Designing a minibinder against a Vibrio acyltransferase

Let me start at Y14, an aromatic residue in an exposed loop of our target, an acyltransferase from Vibrio. Just before it in the same loop sit two acids, D11 and D12, so one short stretch offers both a ring and negative charge. Further along, the target's V19, V20 and I21 form a strand whose backbone a binder can pair with. Our binder was a 70-residue minibinder. Everything I describe, poses and effects alike, was computed from modelled interfaces, and none of it was measured at the bench.

The target sequence: MYGLPNINVGDDVYIATNVVINAGAEINLGSQVMLGIGAILVSGNHTSHEGSYRFGKMSRAPISIGFGSWIGANVTIVAGSEVPKGTLIGANSLVTKKLEVSGVYGGVPVQLIRSNSPLNL

The starting binder: SERIQRLPYINLTVKMPLPYKGDNILLAAANGELRLLRLRKNGKIEIYDVKAEETRTPEDVIRVMERLDQ

Predicted complex (target, then binder):
């Protein structure tokens, strides 16, 4: 039995049609994660060299999606992004960084719409 | 062969997801080659070579998985 390079999947993960995963660095899908139709996860970037990206060095950073999170249709998640547990990313959104708060996000790039977790204040 | 060499990285495009015996299976292009993936418990992923003509419909894919299970 062989695993996929750089792709780690928990239990009960659902991956829909037209999902694209380009794992230049680790991509970790927690248990009960859902990837919606056409979601794109890319853990690598090209950097610029002499004004061109074509042959620039790759910059790679992992992606993680926490337990029970739902990545909506046509969402793009790029290198270094982290989605916490129990989080919904609304359709057609862009995740570019570590999200600190579990909740509902949307937009390009995503903004928090509402929190799931009570504040520890 | 019936089993794939371990790849240094993966570019995966999911064409058809299906449930099978409590697991999720994916018909997918994996680094440009058509593959059938079975997502087992505990993060285990089985990968099989398949032919497009054997995997045109969900019923075809299930038939292929049943053959591989024997």
């Amino acid at each position: 039995m062989y695993g996929l390079p750089n792709i780690n999947v928990g239990d009960d993960v659902y991956i829909a049609t037209n999902v694209v995963i380009n794992a230049g660095a680790e991509i970790n899908l927690g248990s009960q994660v859902m990837l919606g139709i056409g979601a794109i996860l890319v853990s690598g970037n090209h950097t610029s060299h002499e004004g061109s990206y074509r042959f620039g060095k790759m910059s790679r950073a992992p992606i993680s999606i926490g337990f029970g999170s739902w990545i909506g249709a046509n969402v793009t998640i790029v290198a270094g992004s982290e989605v916490p547990k129990g989080t919904l990313i609304g359709a057609n959104s862009l995740v570019t960084k570590k999200l600190e708060v579990s909740g509902v996000y949307g937009g390009v790039p995503v903004q928090l719409i509402r929190s799931n977790s009570p504040l520890n204040l | 062969s019936e089993r794939i060499q371990r790849l240094p990285y993966i570019n995966l495009t999911v064409k058809m997801p299906l449930p099978y015996k409590g697991d999720n299976i994916l018909l997918a292009a994996a680094n440009g080659e058509l593959r059938l993936l079975r997502l087992r418990k505990n993060g285990k992923i089985e990968i099989y070579d398949v032919k497009a003509e054997e995997t045109r419909t969900p019923e075809d894919v299930i038939r292929v998985m049943e053959r591989l299970d024997q």

In the starting model, the binder's first strand ran beside the target's strand, with L12 and V14 making backbone hydrogen bonds. P17 lay against Y14, and K41 formed a salt bridge with D12. Each candidate below was built on the baseline, meaning the best design up to that point.

Candidate 1. The replacement was I4L, in the binder's N-terminal loop, where I4 had no lasting contact with the target. Once I4L was in the sequence, affinity was predicted to be higher, so it joined the baseline. L4 now rested against the target's M1, and the neighbouring Q5 side chain hydrogen-bonded to the backbone of G3. Leucine and isoleucine are equally oily and equal in size, so the gain probably came from the different shape of the side chain.

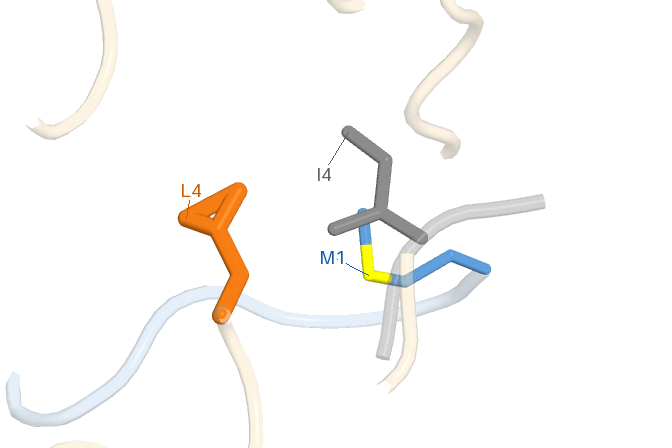
Close-up of I4L, with the old side chain in gray, the new one in orange and the target's M1 in blue. Only one of the repeated predictions is pictured each time, with dashes for its possible hydrogen bonds; the discussion ignores those that don't recur across predictions.

Candidate 2. Two replacements came together, R35Y on the third strand and K41Y in the loop after it. R35 had only grazed M1, while K41 touched D11 and held a salt bridge to D12. Carrying R35Y and K41Y, the binder was predicted to bind worse than the baseline, which stayed as it was. Y41 still lay against both acids, but Y35 found no stable partner, and the binder's I10 and L37 lost their contact with the target's L4. Tyrosine has no positive charge to offer D12, which may have contributed, though the pair can't be separated.

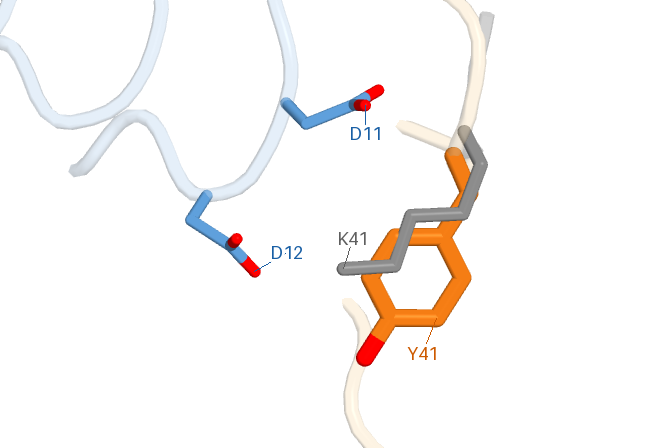
Close-up of K41Y beside the target's D11 and D12.

Candidate 3. Here L12W, on the first strand, was paired with K44I, on the fourth. L12 nestled against the target's I7 and I21 and shared a backbone hydrogen bond with I21, whereas K44 made only a glancing contact with Y2. Relative to the baseline, the pair made the predicted interaction with the target much weaker, and neither replacement was kept. The model gave no trustworthy placement for the variant, so there were no new contacts to read. Tryptophan is far bulkier than leucine and may not have fitted, but K44I could have shared the blame.

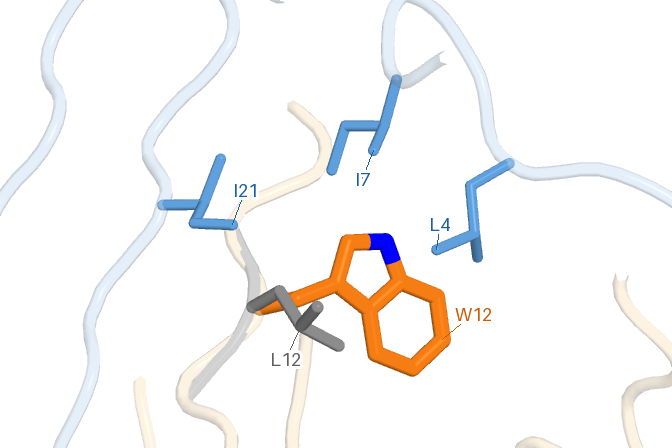
Close-up of L12W, laid onto the earlier design's pose, with the target's L4, I7 and I21.

Candidate 4. We returned to the same strand position with L12K, this time alongside E46D on the fourth strand. L12 had the contacts just described, and E46 leaned on the target's Y2. With L12K and E46D in place, binding to the target was expected to decrease greatly relative to the baseline, which went forward unchanged. Again no reliable pose emerged. A charged lysine is a poor match for oily neighbours such as I7 and I21, which is a likely reason, although E46D was not tested apart from it.

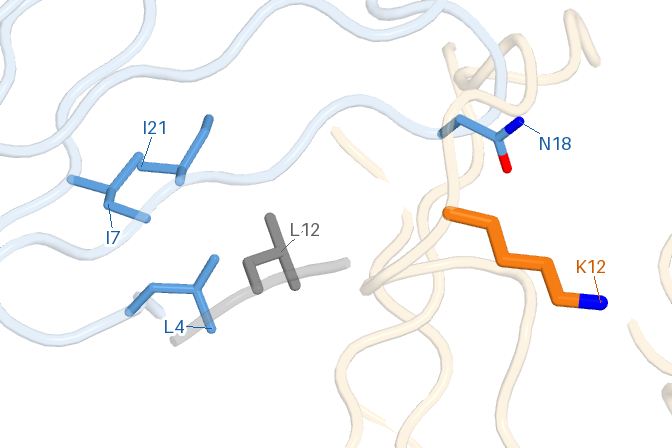
Close-up of L12K, laid onto the earlier design's pose, with the target's L4, I7, N18 and I21.

Candidate 5. The replacement was S1W, at the very start of the binder, where S1 only brushed the target's M1. Once S1W was in the sequence, affinity was predicted to be about the same, and the baseline kept its serine. W1 settled on no lasting contact, and Q5 lost its hydrogen bond to the backbone of G3. A large aromatic ring seems to add little where it has nothing steady to rest on.

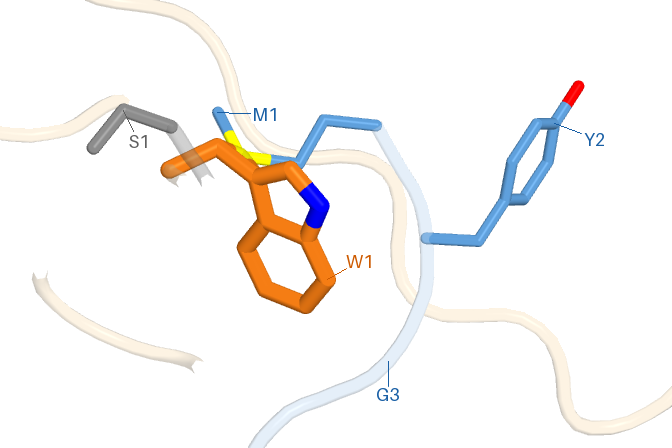
Close-up of S1W near the target's M1, Y2 and G3.

Candidate 6. Next came I10E, in the loop leading into the first strand. I10 lay against the target's L4, P5 and I7, and its backbone was hydrogen-bonded to that of A23. Carrying I10E, the binder was predicted to bind better than the baseline, and E10 was carried forward. The whole pose shifted. E10 kept the backbone bond to A23 and now touched G3 and A23, while the binder's E2 reached the target's S31 with new hydrogen bonds. Contacts from Q5, V14 and L37 were lost. A charged side chain may pay less than an oily one for staying near water, but with the pose moving, that is a tentative reading.

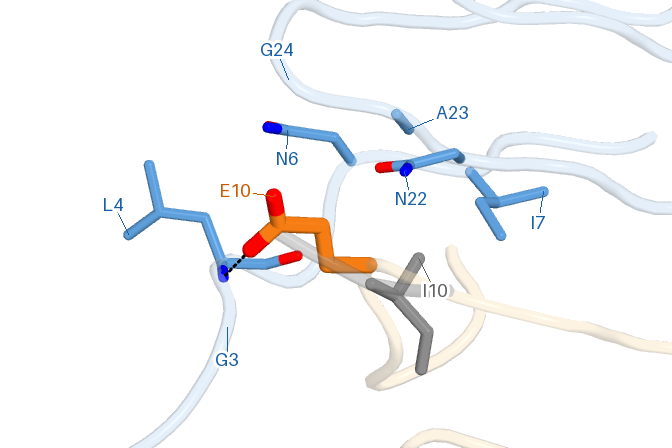
Close-up of I10E with the target's G3, L4, N6, I7, N22, A23 and G24.

Candidate 7. Two replacements again, P17S at the end of the first strand and K41R in the loop after the third. P17 rested on the target's Y14, A16 and T17, and K41, in the shifted pose, had no lasting contact. Relative to the baseline, P17S with K41R made the predicted interaction with the target stronger, and both were kept. S17 hydrogen-bonded through its side chain to the backbone of I15 and through its own backbone to T17. R41 paired with D12 backbone to backbone and lay against it. N24 also gained contact with Y14 and a bond to the backbone of I15, and L39 now met I15. Small, polar serine offers hydrogen bonds that proline's side chain can't, a plausible part of the gain, but the two changes were never separated.

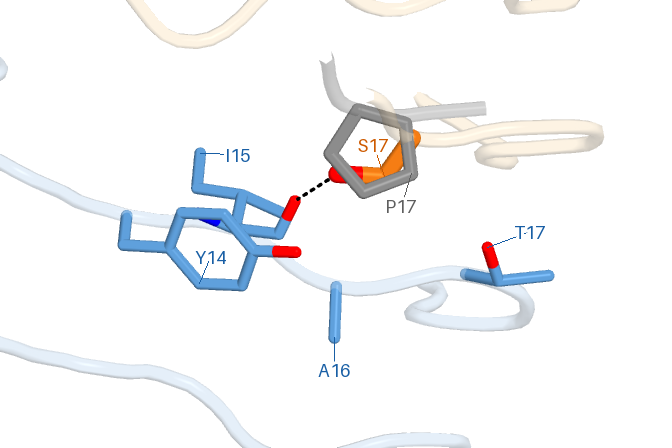
Close-up of P17S with the target's Y14, I15, A16 and T17.

Candidate 8. The replacement was N24H, on the second strand. N24 touched Y14 and hydrogen-bonded through its side chain to the backbone of I15. With N24H considered, binding to the target was expected to stay about level with the baseline, which retained N24. H24 made the same two contacts. Elsewhere, L39 lost I15 and R41 lost its backbone bond to D12, while R6 gained a salt bridge with the target's E26. Histidine is polar too and can also hydrogen-bond, which probably explains the even result.

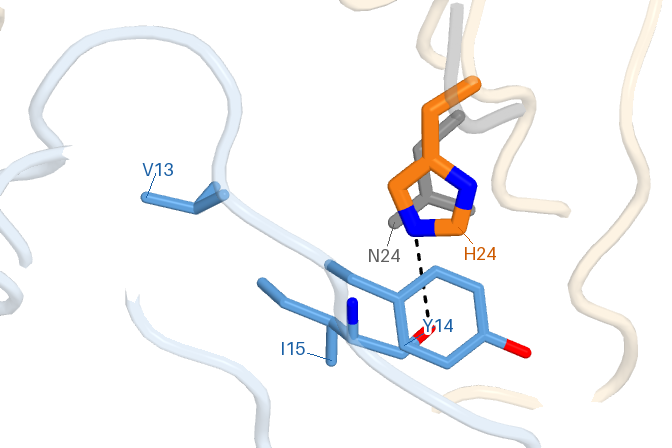
Close-up of N24H with the target's V13, Y14 and I15.

Candidate 9. Back to the N-terminal loop for L4K. In the current pose, L4 lay against the target's N8, V9 and N28. Once L4K was in the sequence, affinity was predicted to be lower, so L4 stayed. K4 touched the same three residues and G10 as well, so contact was not what went missing. More likely, a charged lysine gained less than leucine from lying against oily V9.

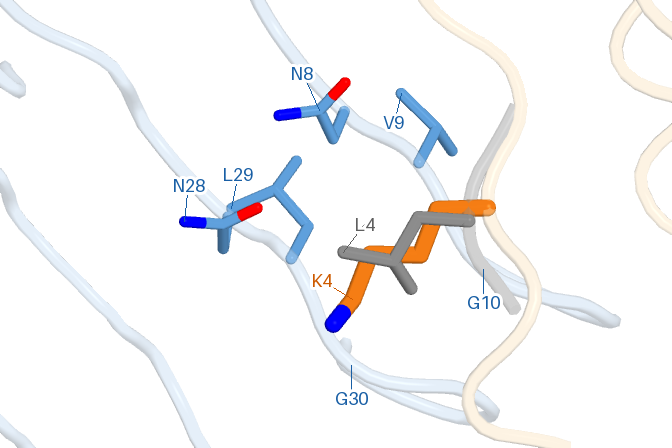
Close-up of L4K with the target's N8, V9, G10, N28, L29 and G30.

Candidate 10. This one joined Q5M, in the same loop, to E33S, on the third strand. Q5 shared a backbone hydrogen bond with V9, and E33 had no lasting contact. Carrying Q5M and E33S, the binder was predicted to bind worse than the baseline, and neither was adopted. M5 kept the bond to V9 and S33 still touched nothing steadily, though R41 lost its backbone bond to D12. The local contacts don't explain the drop, and we can't say which replacement caused it.

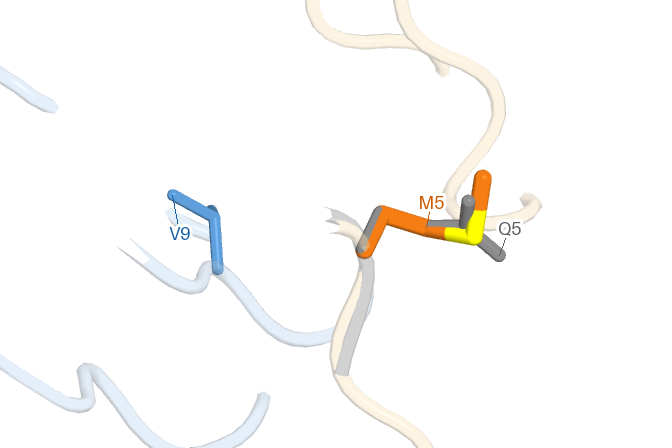
Close-up of Q5M with the target's V9.

Candidate 11. Q5K then changed that loop position alone, starting from the same backbone bond to V9. Relative to the baseline, Q5K made the predicted interaction with the target neither clearly stronger nor clearly weaker, and Q5 remained. K5 held the bond to V9, and E2 regained contact with S31. Since the bond runs through the backbone, the side chain could probably change from neutral to charged at little cost.

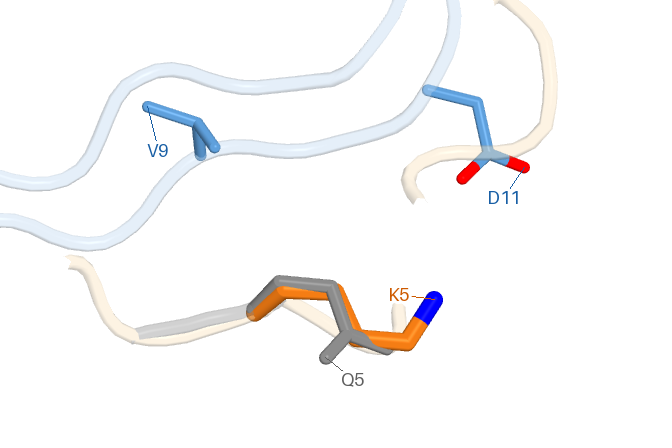
Close-up of Q5K with the target's V9 and D11.

Candidate 12. R40Y, at the end of the third strand, came with N42S, in the loop beyond it. R40 skimmed D12, and N42 skimmed D11. With both in place, binding to the target was expected to stay about level with the baseline, which was left alone. Y40 and S42 met the same acids just as lightly. With so little contact on either side of the change, there was probably not much to win or lose.

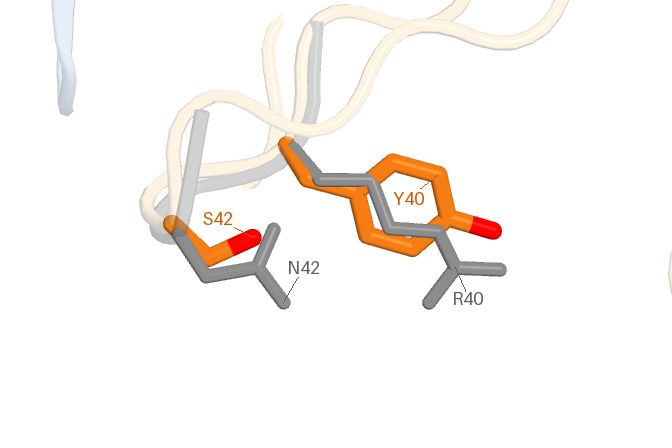
Close-up of R40Y and N42S, with no target residue close enough to be drawn.

Candidate 13. E10K reversed the charge at the loop position before the first strand. E10 touched the target's L4 and kept its backbone bond to A23. Once E10K was in the sequence, affinity was predicted to be about unchanged, and E10 stayed. K10 preserved the A23 bond and lay against Y2, G3 and A23. Either sign of charge seemed acceptable here, which suggests that being polar mattered more than being negative.

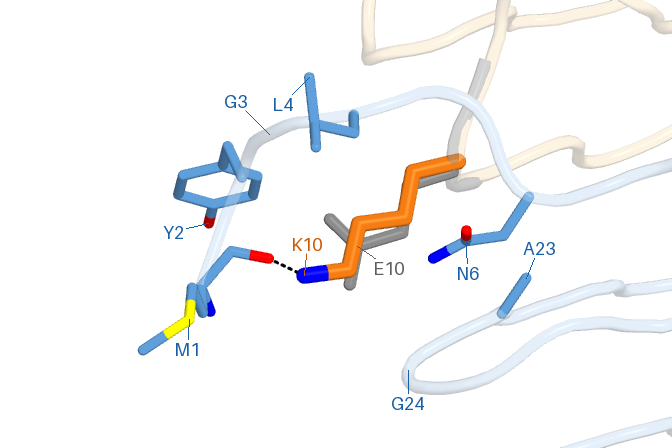
Close-up of E10K with the target's M1, Y2, G3, L4, N6, A23 and G24.

Candidate 14. L12P changed the strand position by itself. L12 lay against I21 and was bonded to it backbone to backbone. Carrying L12P, the binder was predicted to bind far worse than the baseline, so L12 was retained. The model adopted a different pose, in which P12 touched P5, N6 and A23 and bonded to the backbone of A23 instead of I21. Proline is a poor fit for a paired strand, which probably broke the original alignment.

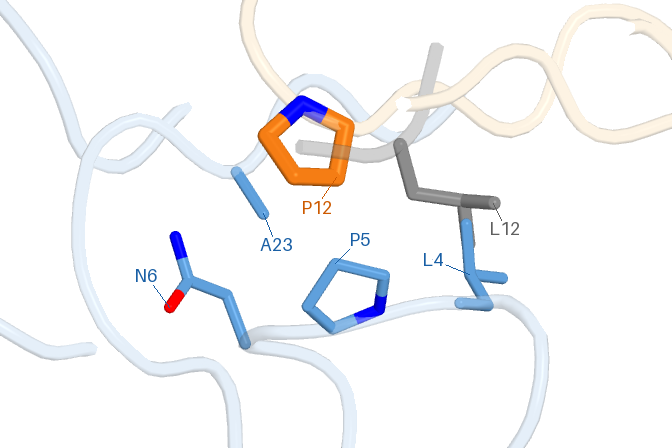
Close-up of L12P, with the old binder laid onto the new pose and the target's L4, P5, N6 and A23.

Candidate 15. N24Y put an aromatic ring on the second strand, where N24 touched Y14 and bonded to the backbone of I15. Relative to the baseline, N24Y made the predicted interaction with the target weaker, and N24 remained. Y24 still lay against Y14 but lost the bond to I15. L39 and R41 lost contacts too, yet N24H had lost those same ones without a penalty. The missing I15 bond is therefore the likelier reason, perhaps because tyrosine is so much larger.

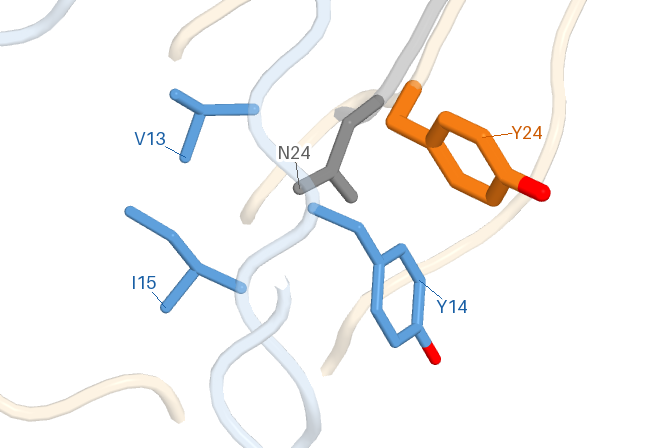
Close-up of N24Y with the target's V13, Y14 and I15.

Candidate 16. P8S fell in the loop before the first strand, where P8 had no lasting contact. With P8S considered, binding to the target was expected to decrease relative to the baseline, and P8 was kept. S8 did no more than graze the target's N6. The contacts don't account for the loss.

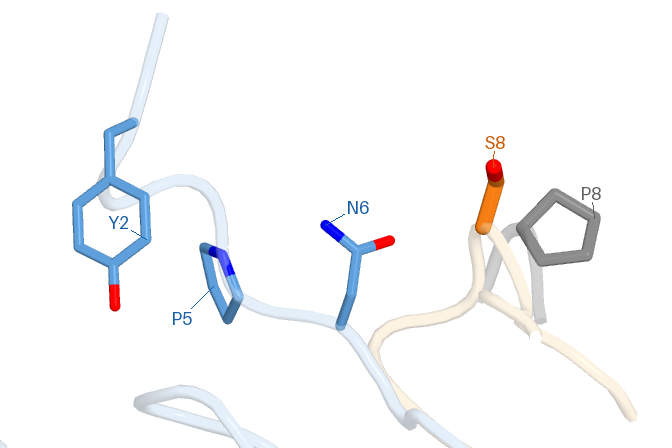
Close-up of P8S with the target's Y2, P5 and N6.

Candidate 17. E10G and S17P arrived together. E10 touched L4 and bonded to the backbone of A23, while S17 had its hydrogen bonds to I15 and T17. Once E10G and S17P were in the sequence, affinity was predicted to be much lower, and the baseline stood. G10 kept the A23 bond but no side-chain contact. P17 lay against Y14, A16 and T17 without either hydrogen bond, and N24 lost its bond to I15. Losing those polar contacts is a reasonable suspect, but the two replacements can't be told apart.

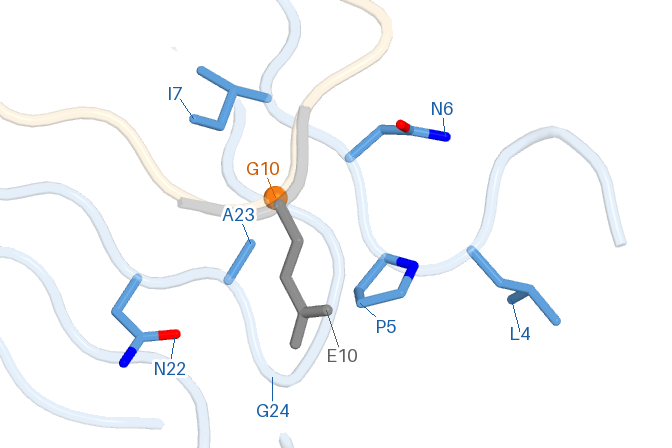
Close-up of E10G with the target's L4, P5, N6, I7, N22, A23 and G24.

Candidate 18. Y9F removed a single hydroxyl group in the loop before the first strand, where Y9 lightly touched P5, N6 and I7. Carrying Y9F, the binder was predicted to bind about as well as the baseline, which kept Y9. F9 still skimmed N6 and I7. The hydroxyl had probably contributed little.

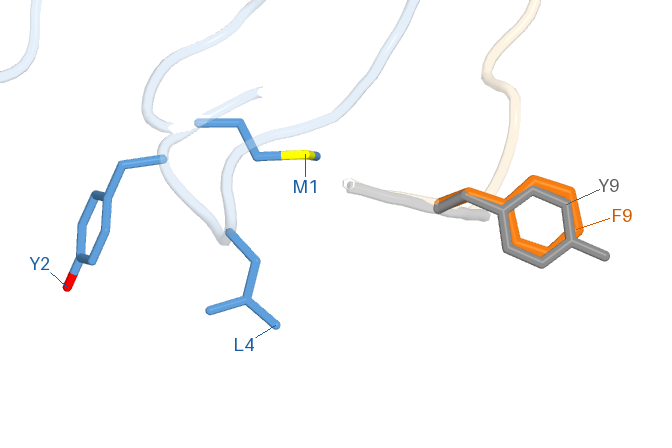
Close-up of Y9F with the target's M1, Y2 and L4.

The overall best was therefore the design carrying I4L, I10E, P17S and K41R, predicted to bind far better than the starting binder.

The final binder: SERLQRLPYENLTVKMSLPYKGDNILLAAANGELRLLRLRRNGKIEIYDVKAEETRTPEDVIRVMERLDQ

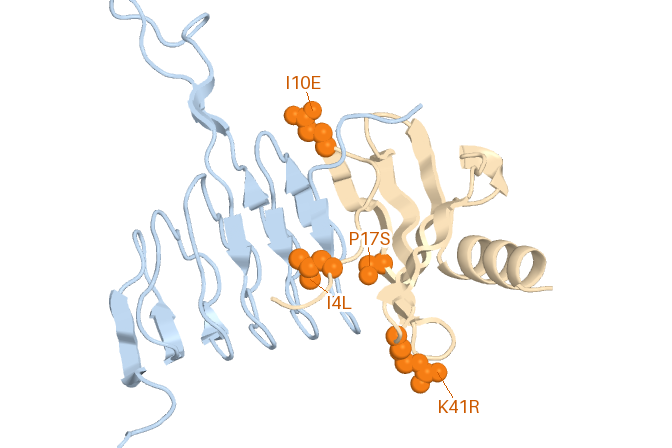
The whole final complex, with the target in pale blue, the binder in pale orange and the side chains that differ from the start as orange spheres.

So what does this target want from a binder? The predictions favor a first strand that pairs with the target's N18, V19 and I21, with an oily leucine at position 12. Proline there was costly by itself, and tryptophan and lysine failed in company with other changes. Position 4 also favors leucine, near V9, over a charged lysine. Around Y14 and I15, position 24 wants a polar side chain that can reach the backbone of I15, as asparagine and histidine did; tyrosine kept the ring contact but lost the bond. Serine at 17 looks better than proline, and arginine at 41 suits the acidic D12, but both arrived together, so their shares remain unknown. Position 10 favors a charged side chain of either sign over isoleucine, and glycine there is in doubt. Position 5 tolerates lysine while its backbone bond to V9 holds, and P8 is best left alone, for reasons the contacts don't show. Above all, the models advise against disturbing the paired strand, and against trading a hydrogen bond near I15 for sheer bulk.